The target was a cold shock domain-containing protein from Gammaproteobacteria.

Target sequence: MSERHLGTVKWFNERKGYGFIAQENGDDVFVHYREIRGEGFKTLTEGQRVEFSLTTRDKGPAAEDVAPAD

Starting binder sequence: GKLTVEVIIDKKTGTIYVDVEDEKGNSIVFFLSPKYKYSVPVYIVVNDKLTAIFIPRKKAIKLAKEFIKKANSVKIIN

The predicted pose of the binder on its target:
Amino acid sequence: MSERHLGTVKWFNERKGYGFIAQENGDDVFVHYREIRGEGFKTLTEGQRVEFSLTTRDKGPAAEDVAPAD
Amino acid sequence: GKLTVEVIIDKKTGTIYVDVEDEKGNSIVFFLSPKYKYSVPVYIVVNDKLTAIFIPRKKAIKLAKEFIKKANSVKIIN
Repeated sequence: MSERHLGTVKWFNERKGYGFIAQENGDDVFVHYREIRGEGFKTLTEGQRVEFSLTTRDKGPAAEDVAPAD
Repeated sequence: GKLTVEVIIDKKTGTIYVDVEDEKGNSIVFFLSPKYKYSVPVYIVVNDKLTAIFIPRKKAIKLAKEFIKKANSVKIIN
């Protein structure tokens, strides 16, 4: 069971399909559009609150299963 | 094809993102964070598939120094 983290989308480039999520008490986290929960056009907006799981620590931070928070 | 190179600097944190993208949408993103002490993540997107490698920070610095030093020794063939 993966721990869920909270963050705020720092930027997301829709054309490239990736961006970064800022954490309050952590480093920025990479997010690829394939990890955004849902169907259809998967995108995130700067300032959007999200919840997500992190990859293993030895591989560095990337977000998994990214969903809206609130 | 033409490459695009974008350097994004977050002045508040000192974090730097270096993004290299080709015309096909393949990209390499270097994540240079003051808070991520032990490694430099490199996110690689090819054919819409993400792969990541994590270079130990000391090795990444050594590689960069070697690249700069060697780049001027390469003979350009016209």

All structures and binding effects described here were computed, not measured.

Carrying Phe54Leu, the binder was predicted to attach to the target more firmly. Both the old ring and the new leucine rested against the target's Gly60, so the contacts did not explain the gain. This design became the baseline.

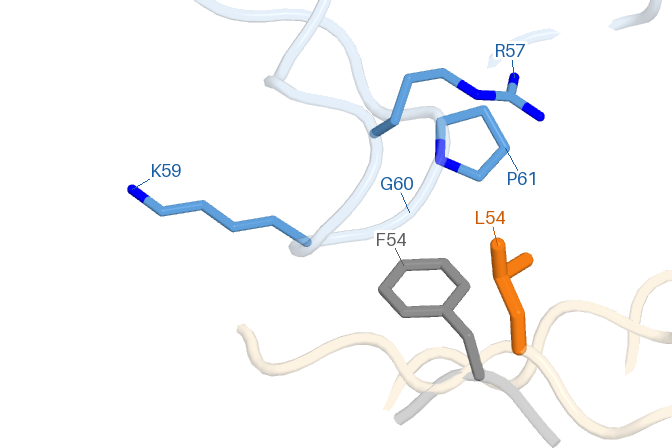
Phe54Leu near the target's Lys59 and Gly60, with the old side chain gray, the new one orange and target residues blue. The close-ups each come from a single predicted structure, whose polar contacts are dashed; the text counts only contacts that most of the models share.

When Asp10Glu, Tyr17Lys and Tyr43Val were introduced, predicted binding declined sharply, and no reliable pose emerged. In the baseline, the binder's Asp10 formed a salt bridge with the target's Lys10, while its two tyrosines covered the target's Trp11, Phe20, Phe30 and Pro61. Removing both rings plausibly stripped away much of that packing, though the three effects could not be separated. The baseline stayed.

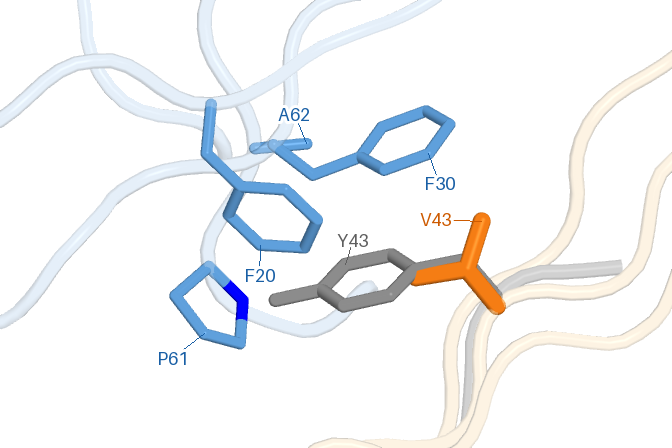
Tyr43Val laid onto the earlier pose, with the target's Phe20, Phe30 and Pro61.

With Tyr17Arg included, the binder was expected to fall far short of the baseline, and it found no dependable pose. The tyrosine had hydrogen-bonded to the target's Lys10 and Asp28 and lain against Trp11 and Phe20. Arginine probably made a poorer cover for those rings while bringing positive charge close to Lys10. The tyrosine was kept.

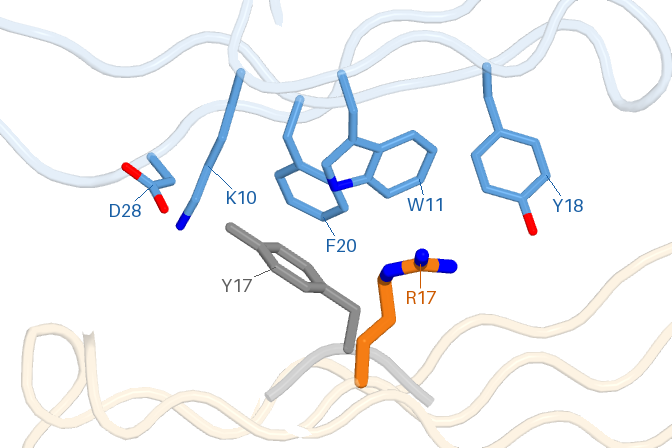
Tyr17Arg among the target's Lys10, Trp11, Phe20 and Asp28.

Predicted binding strength for the Glu6Asp design seemed level with the baseline. The shorter acid still formed a salt bridge with the target's Lys16, whose flexible side chain could presumably meet either length. The mutation was not adopted.

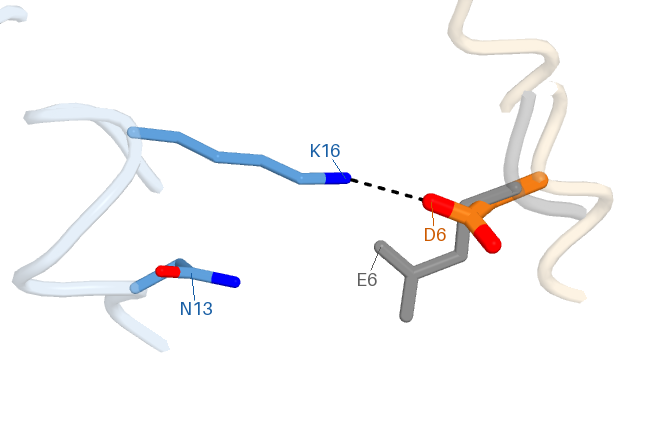
Glu6Asp beside the target's Asn13 and Lys16.

Ser33Asn and Tyr43Gln made what was likely a far poorer binder, with no convincing pose. The serine had hydrogen-bonded to the target's Asp27. The tyrosine had packed against the target's Phe20, Phe30 and Pro61 and hydrogen-bonded to the Pro61 backbone. Glutamine offers no broad nonpolar face, a plausible cause, although neither mutation was tested alone. Both were dropped.

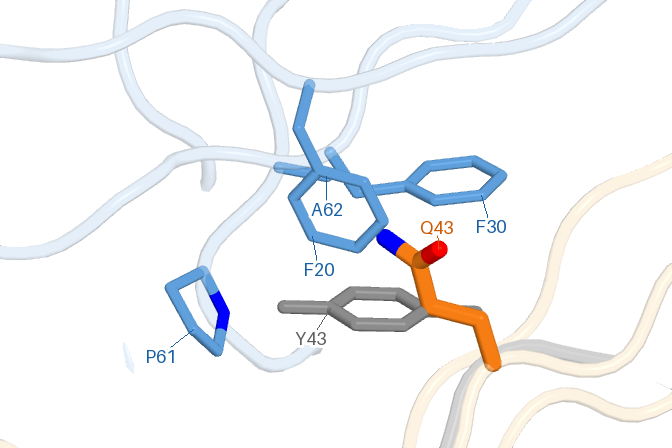
Tyr43Gln laid onto the earlier pose, with the target's Phe20, Phe30 and Pro61.

Carrying Tyr17Leu and Phe31Tyr, the binder was predicted to attach about as firmly as the baseline. Leucine kept the packing on the target's Trp11 and Phe20 but gave up the hydrogen bonds to Lys10 and Asp28. Meanwhile, the binder's new Tyr31 added hydrogen bonds to the target's Asp27 and Asp28. Either the changes offset each other or nonpolar contact mattered most at position 17. The baseline was unchanged.

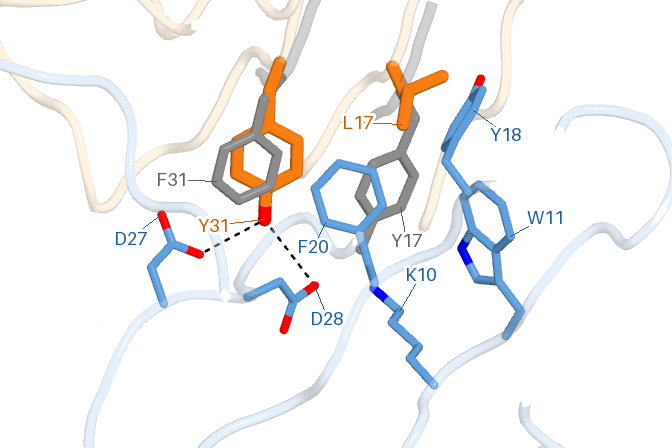
Phe31Tyr and Tyr17Leu with the target's Trp11, Phe20, Asp27 and Asp28.

When Ile8Met and Lys75Arg were introduced, predicted binding improved greatly. Methionine lay against the target's Trp11, as isoleucine had. The binder's Lys75 had made no lasting contact, whereas arginine, with its longer reach and forked charged tip, formed a salt bridge with the target's Glu46. The binder's Ser27 also gained a hydrogen bond to the target's Tyr18. The new bridge was an appealing explanation, but the mutations came together, and both entered the baseline.

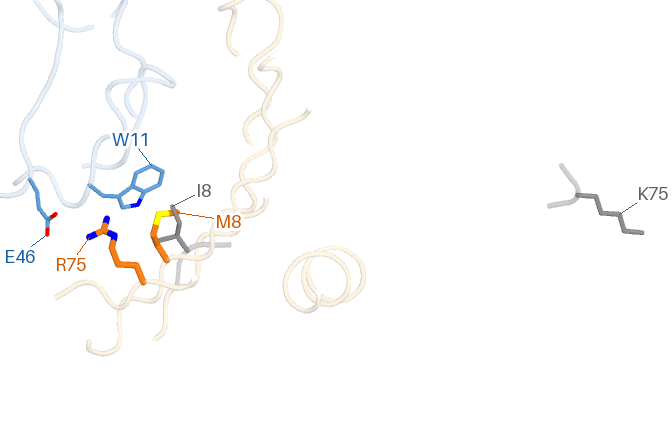
Ile8Met and Lys75Arg with the target's Trp11 and Glu46.

With Met8Phe included, the binder was expected to track the baseline closely. Phenylalanine took over the contact with the target's Trp11, suggesting that this site accepted hydrophobic side chains of different shapes. Methionine stayed.

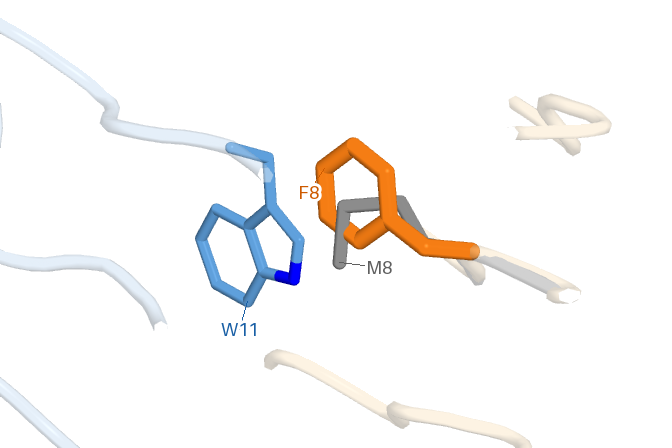
Met8Phe against the target's Trp11.

Predicted binding strength for the design with Val29Met, Tyr36Glu and Ala52Asn was far below the baseline. Methionine extended valine's packing on the target's Tyr18 and Phe20 to Trp11 and Phe30, and asparagine hydrogen-bonded to the target's Lys59 backbone. However, glutamate lost the tyrosine's faint contacts with the target's Asp27 and Pro61, and the binder's Phe31 and Ser33 also let go of Asp27. Repulsion between the two acids may have contributed. None of the three was kept.

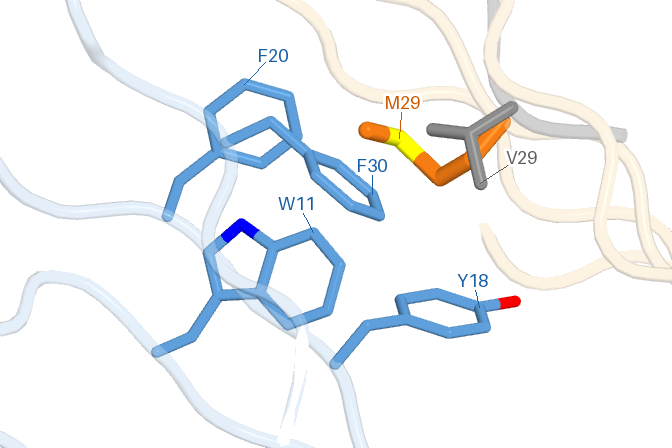
Val29Met among the target's Trp11, Tyr18, Phe20 and Phe30.

Thr15Asp, Lys35Glu and Arg75Lys gave what was likely a much weaker binder, whose pose could not be settled. The first two put acids where the binder had approached the target's Asp28 and Asp27, and the third removed the arginine paired with the target's Glu46. Each change looked electrostatically unfavorable, though their shares were unknown. The baseline stood.

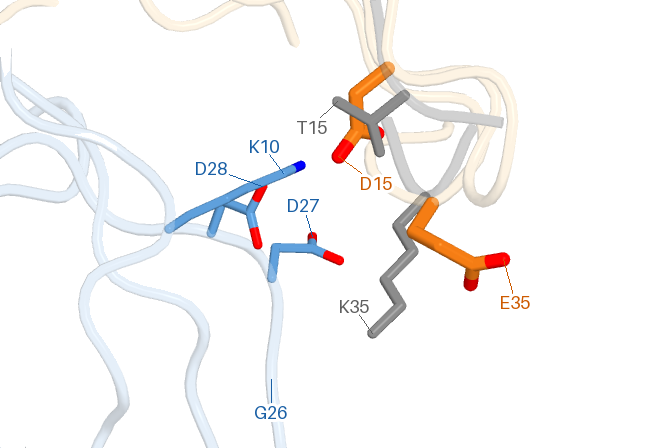
Lys35Glu and Thr15Asp near the target's Asp27 and Asp28.

Carrying Leu63Ile, the binder was predicted to attach far less firmly. Neither side chain at this helix position held any steady contact with the target, yet the binder's Asp19, Ser27 and Val45 all lost interactions with the target's Tyr18. Isoleucine branches close to the backbone and may have disturbed the binder's own packing, shifting the binding strands indirectly. Leucine was retained.

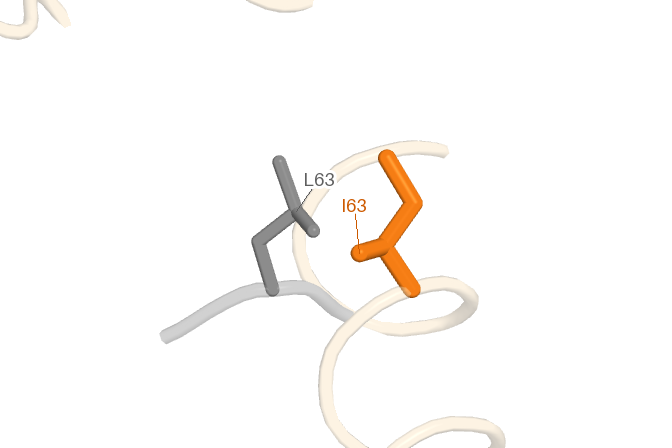
Leu63Ile, with the old binder laid onto the new pose and no target residue close enough to draw.

When Tyr17Leu, Val29Tyr and Tyr36Leu were introduced, predicted binding declined steeply, and the binder took a different pose. Its Leu17 left the target's Trp11 and Phe20 for Tyr18 and Phe30, its Tyr29 hydrogen-bonded to the target's His32 and Lys16 backbone, and its Leu36 only grazed the target's Asp58. Leu17 had been tolerated earlier alongside Tyr31, so crowding by the large ring at 29 was one possible cause. The design was set aside.

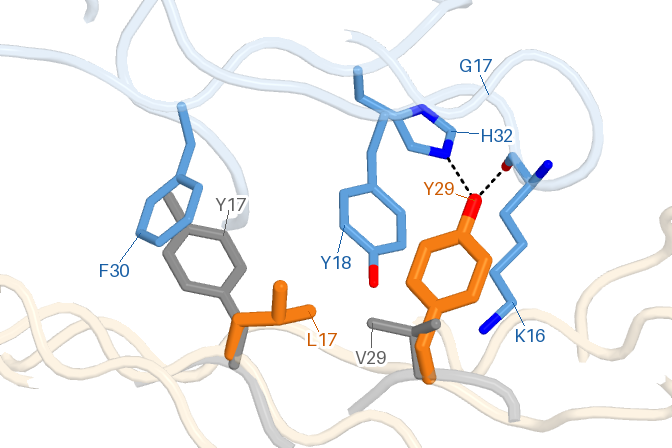
Val29Tyr and Tyr17Leu near the target's Lys16, Tyr18, Phe30 and His32, with the old binder laid onto the new pose.

With Ser27Pro and Tyr43His included, the binder was expected to underperform the baseline badly. Proline still touched the target's Tyr18 but lost serine's hydrogen bond to it, and prolines generally fit poorly in strands. Histidine reached only the target's Phe30, giving up tyrosine's contacts with Phe20 and Pro61. Either mutation could have been responsible, and neither was kept.

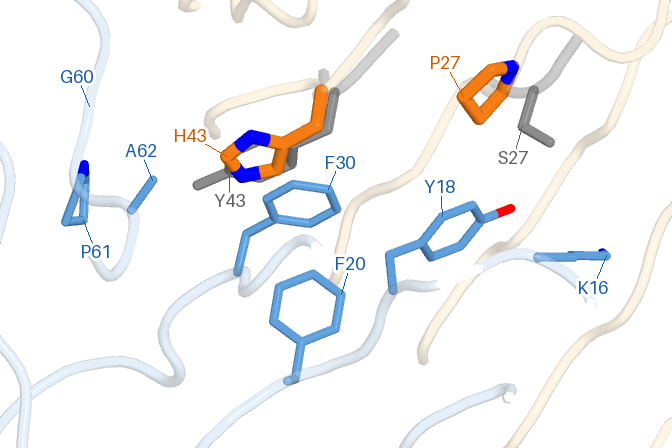
Tyr43His and Ser27Pro with the target's Tyr18, Phe20, Phe30 and Pro61.

Predicted binding strength for the design with Met8Ile, Phe31Asn and Lys49Glu was higher than for the baseline. The restored isoleucine still met the target's Trp11. Asparagine kept contact with the target's Phe20 but withdrew from Asp27 and Asp28, while the binder's Lys35 and Tyr36 gained hydrogen bonds to the target's Gly26 backbone and Asp27, respectively. Glu49 only brushed the target's Arg34, though its charge presumably suited that neighbor better than lysine's. No single mutation could be credited, and all three joined the baseline.

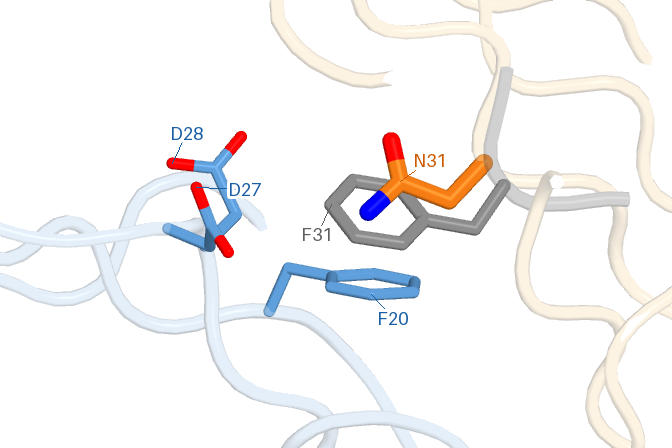
Phe31Asn beside the target's Phe20, Asp27 and Asp28.

Glu21Lys made what was likely a poorer binder than the baseline. Lysine still lay against the target's Lys16, but glutamate's salt bridge with Arg15 was gone. A positive charge beside two basic target residues probably explained the loss, and glutamate stayed.

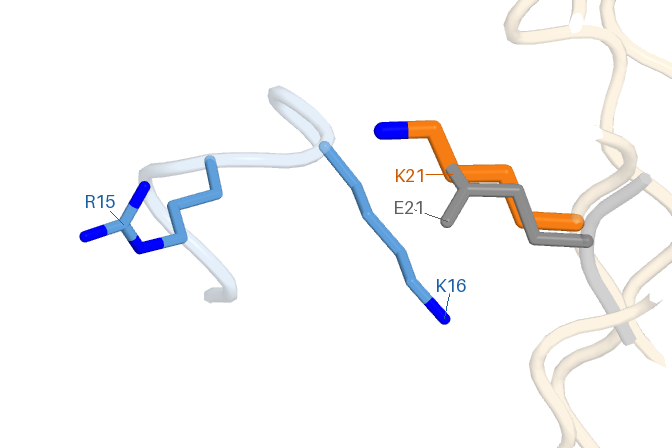
Glu21Lys next to the target's Arg15 and Lys16.

Carrying Leu54Arg, the binder was predicted to attach with roughly equal firmness. Arginine preserved leucine's packing against the target's Lys59 and added a hydrogen bond to its backbone, a gain perhaps cancelled by the like charges. Leucine remained in the baseline.

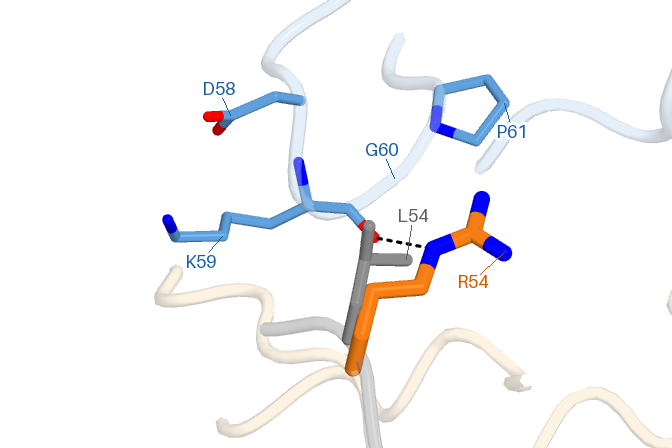
Leu54Arg alongside the target's Asp58, Lys59 and Gly60.

When Asp19Trp and Lys35Arg were introduced, predicted binding dropped sharply. Tryptophan added contacts with the target's Trp11 and Asn13 and still hydrogen-bonded to Tyr18, but sacrificed aspartate's salt bridge with Lys16. Arginine traded a hydrogen bond to the target's Gly26 backbone for a salt bridge with Asp27. Losing a compact acid at 19 may have outweighed the additions, though this was not isolated. Both mutations were discarded.

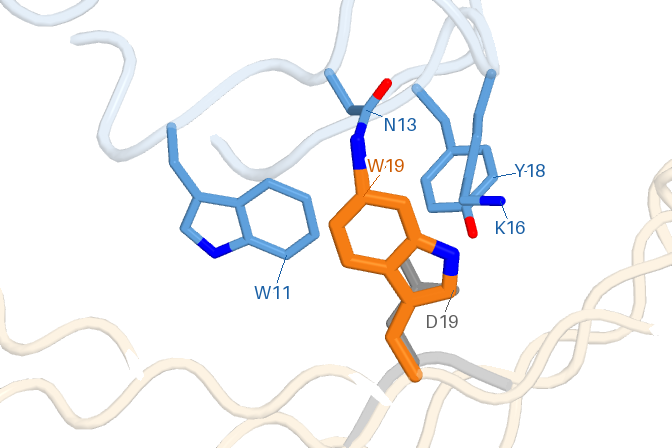
Asp19Trp among the target's Trp11, Asn13, Lys16 and Tyr18.

With Asn31Gln included, the binder was expected to underperform the baseline. Glutamine still touched the target's Phe20 and gained a hydrogen bond to the Asp28 backbone. However, the binder's Tyr17 and Tyr36 lost their hydrogen bonds to the target's Lys10 and Asp27, and its Asp10 came close to the like-charged Asp28. This rearrangement seemed the likelier cause than size, since larger rings had fitted here. Asparagine was kept.

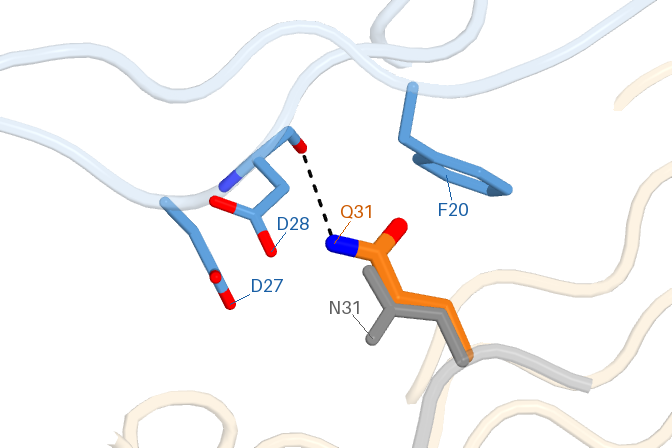
Asn31Gln beside the target's Phe20, Asp27 and Asp28.

The best design overall differed from the start by Phe31Asn, Lys49Glu, Phe54Leu and Lys75Arg. It was predicted to bind far better, with a confidently modelled interface.

Final binder sequence: GKLTVEVIIDKKTGTIYVDVEDEKGNSIVFNLSPKYKYSVPVYIVVNDELTAILIPRKKAIKLAKEFIKKANSVRIIN

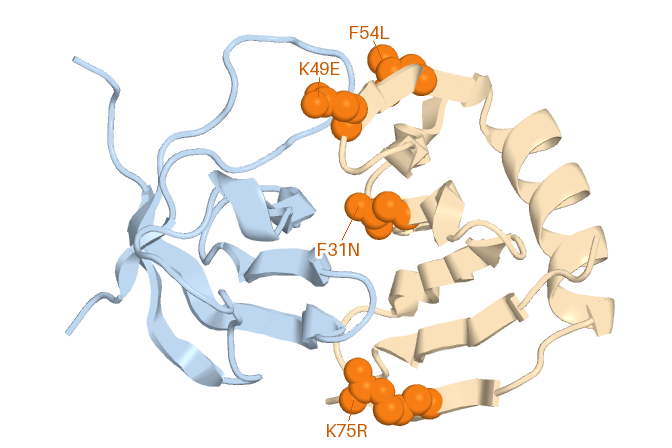
The final complex, with the target pale blue, the binder pale orange and side chains that differ from the start as orange spheres.

The predictions favored a binder that covered the target's exposed aromatic residues: a hydrophobic side chain at binder position 8 against Trp11, Tyr17 over Trp11 and Phe20, a compact Val29 on Tyr18 and Phe20, and Tyr43 across Phe20, Phe30 and Pro61. Every design replacing Tyr43 fared far worse, though always alongside other mutations.

Around that patch, they favored matched charges. The binder's Asp10, Asp19, Glu21 and Asp48 paired with the target's Lys10, Lys16, Arg15 and Arg34, respectively, and its Arg75 with the target's Glu46. On the binder, asparagine was preferred to glutamine at 31, and leucine or arginine served at 54. The predictions argued against positive charge at binder positions 17 and 21, isoleucine at 63 and, less certainly, bulky side chains at 19 and 29 or added acids facing the target's Asp27 and Asp28.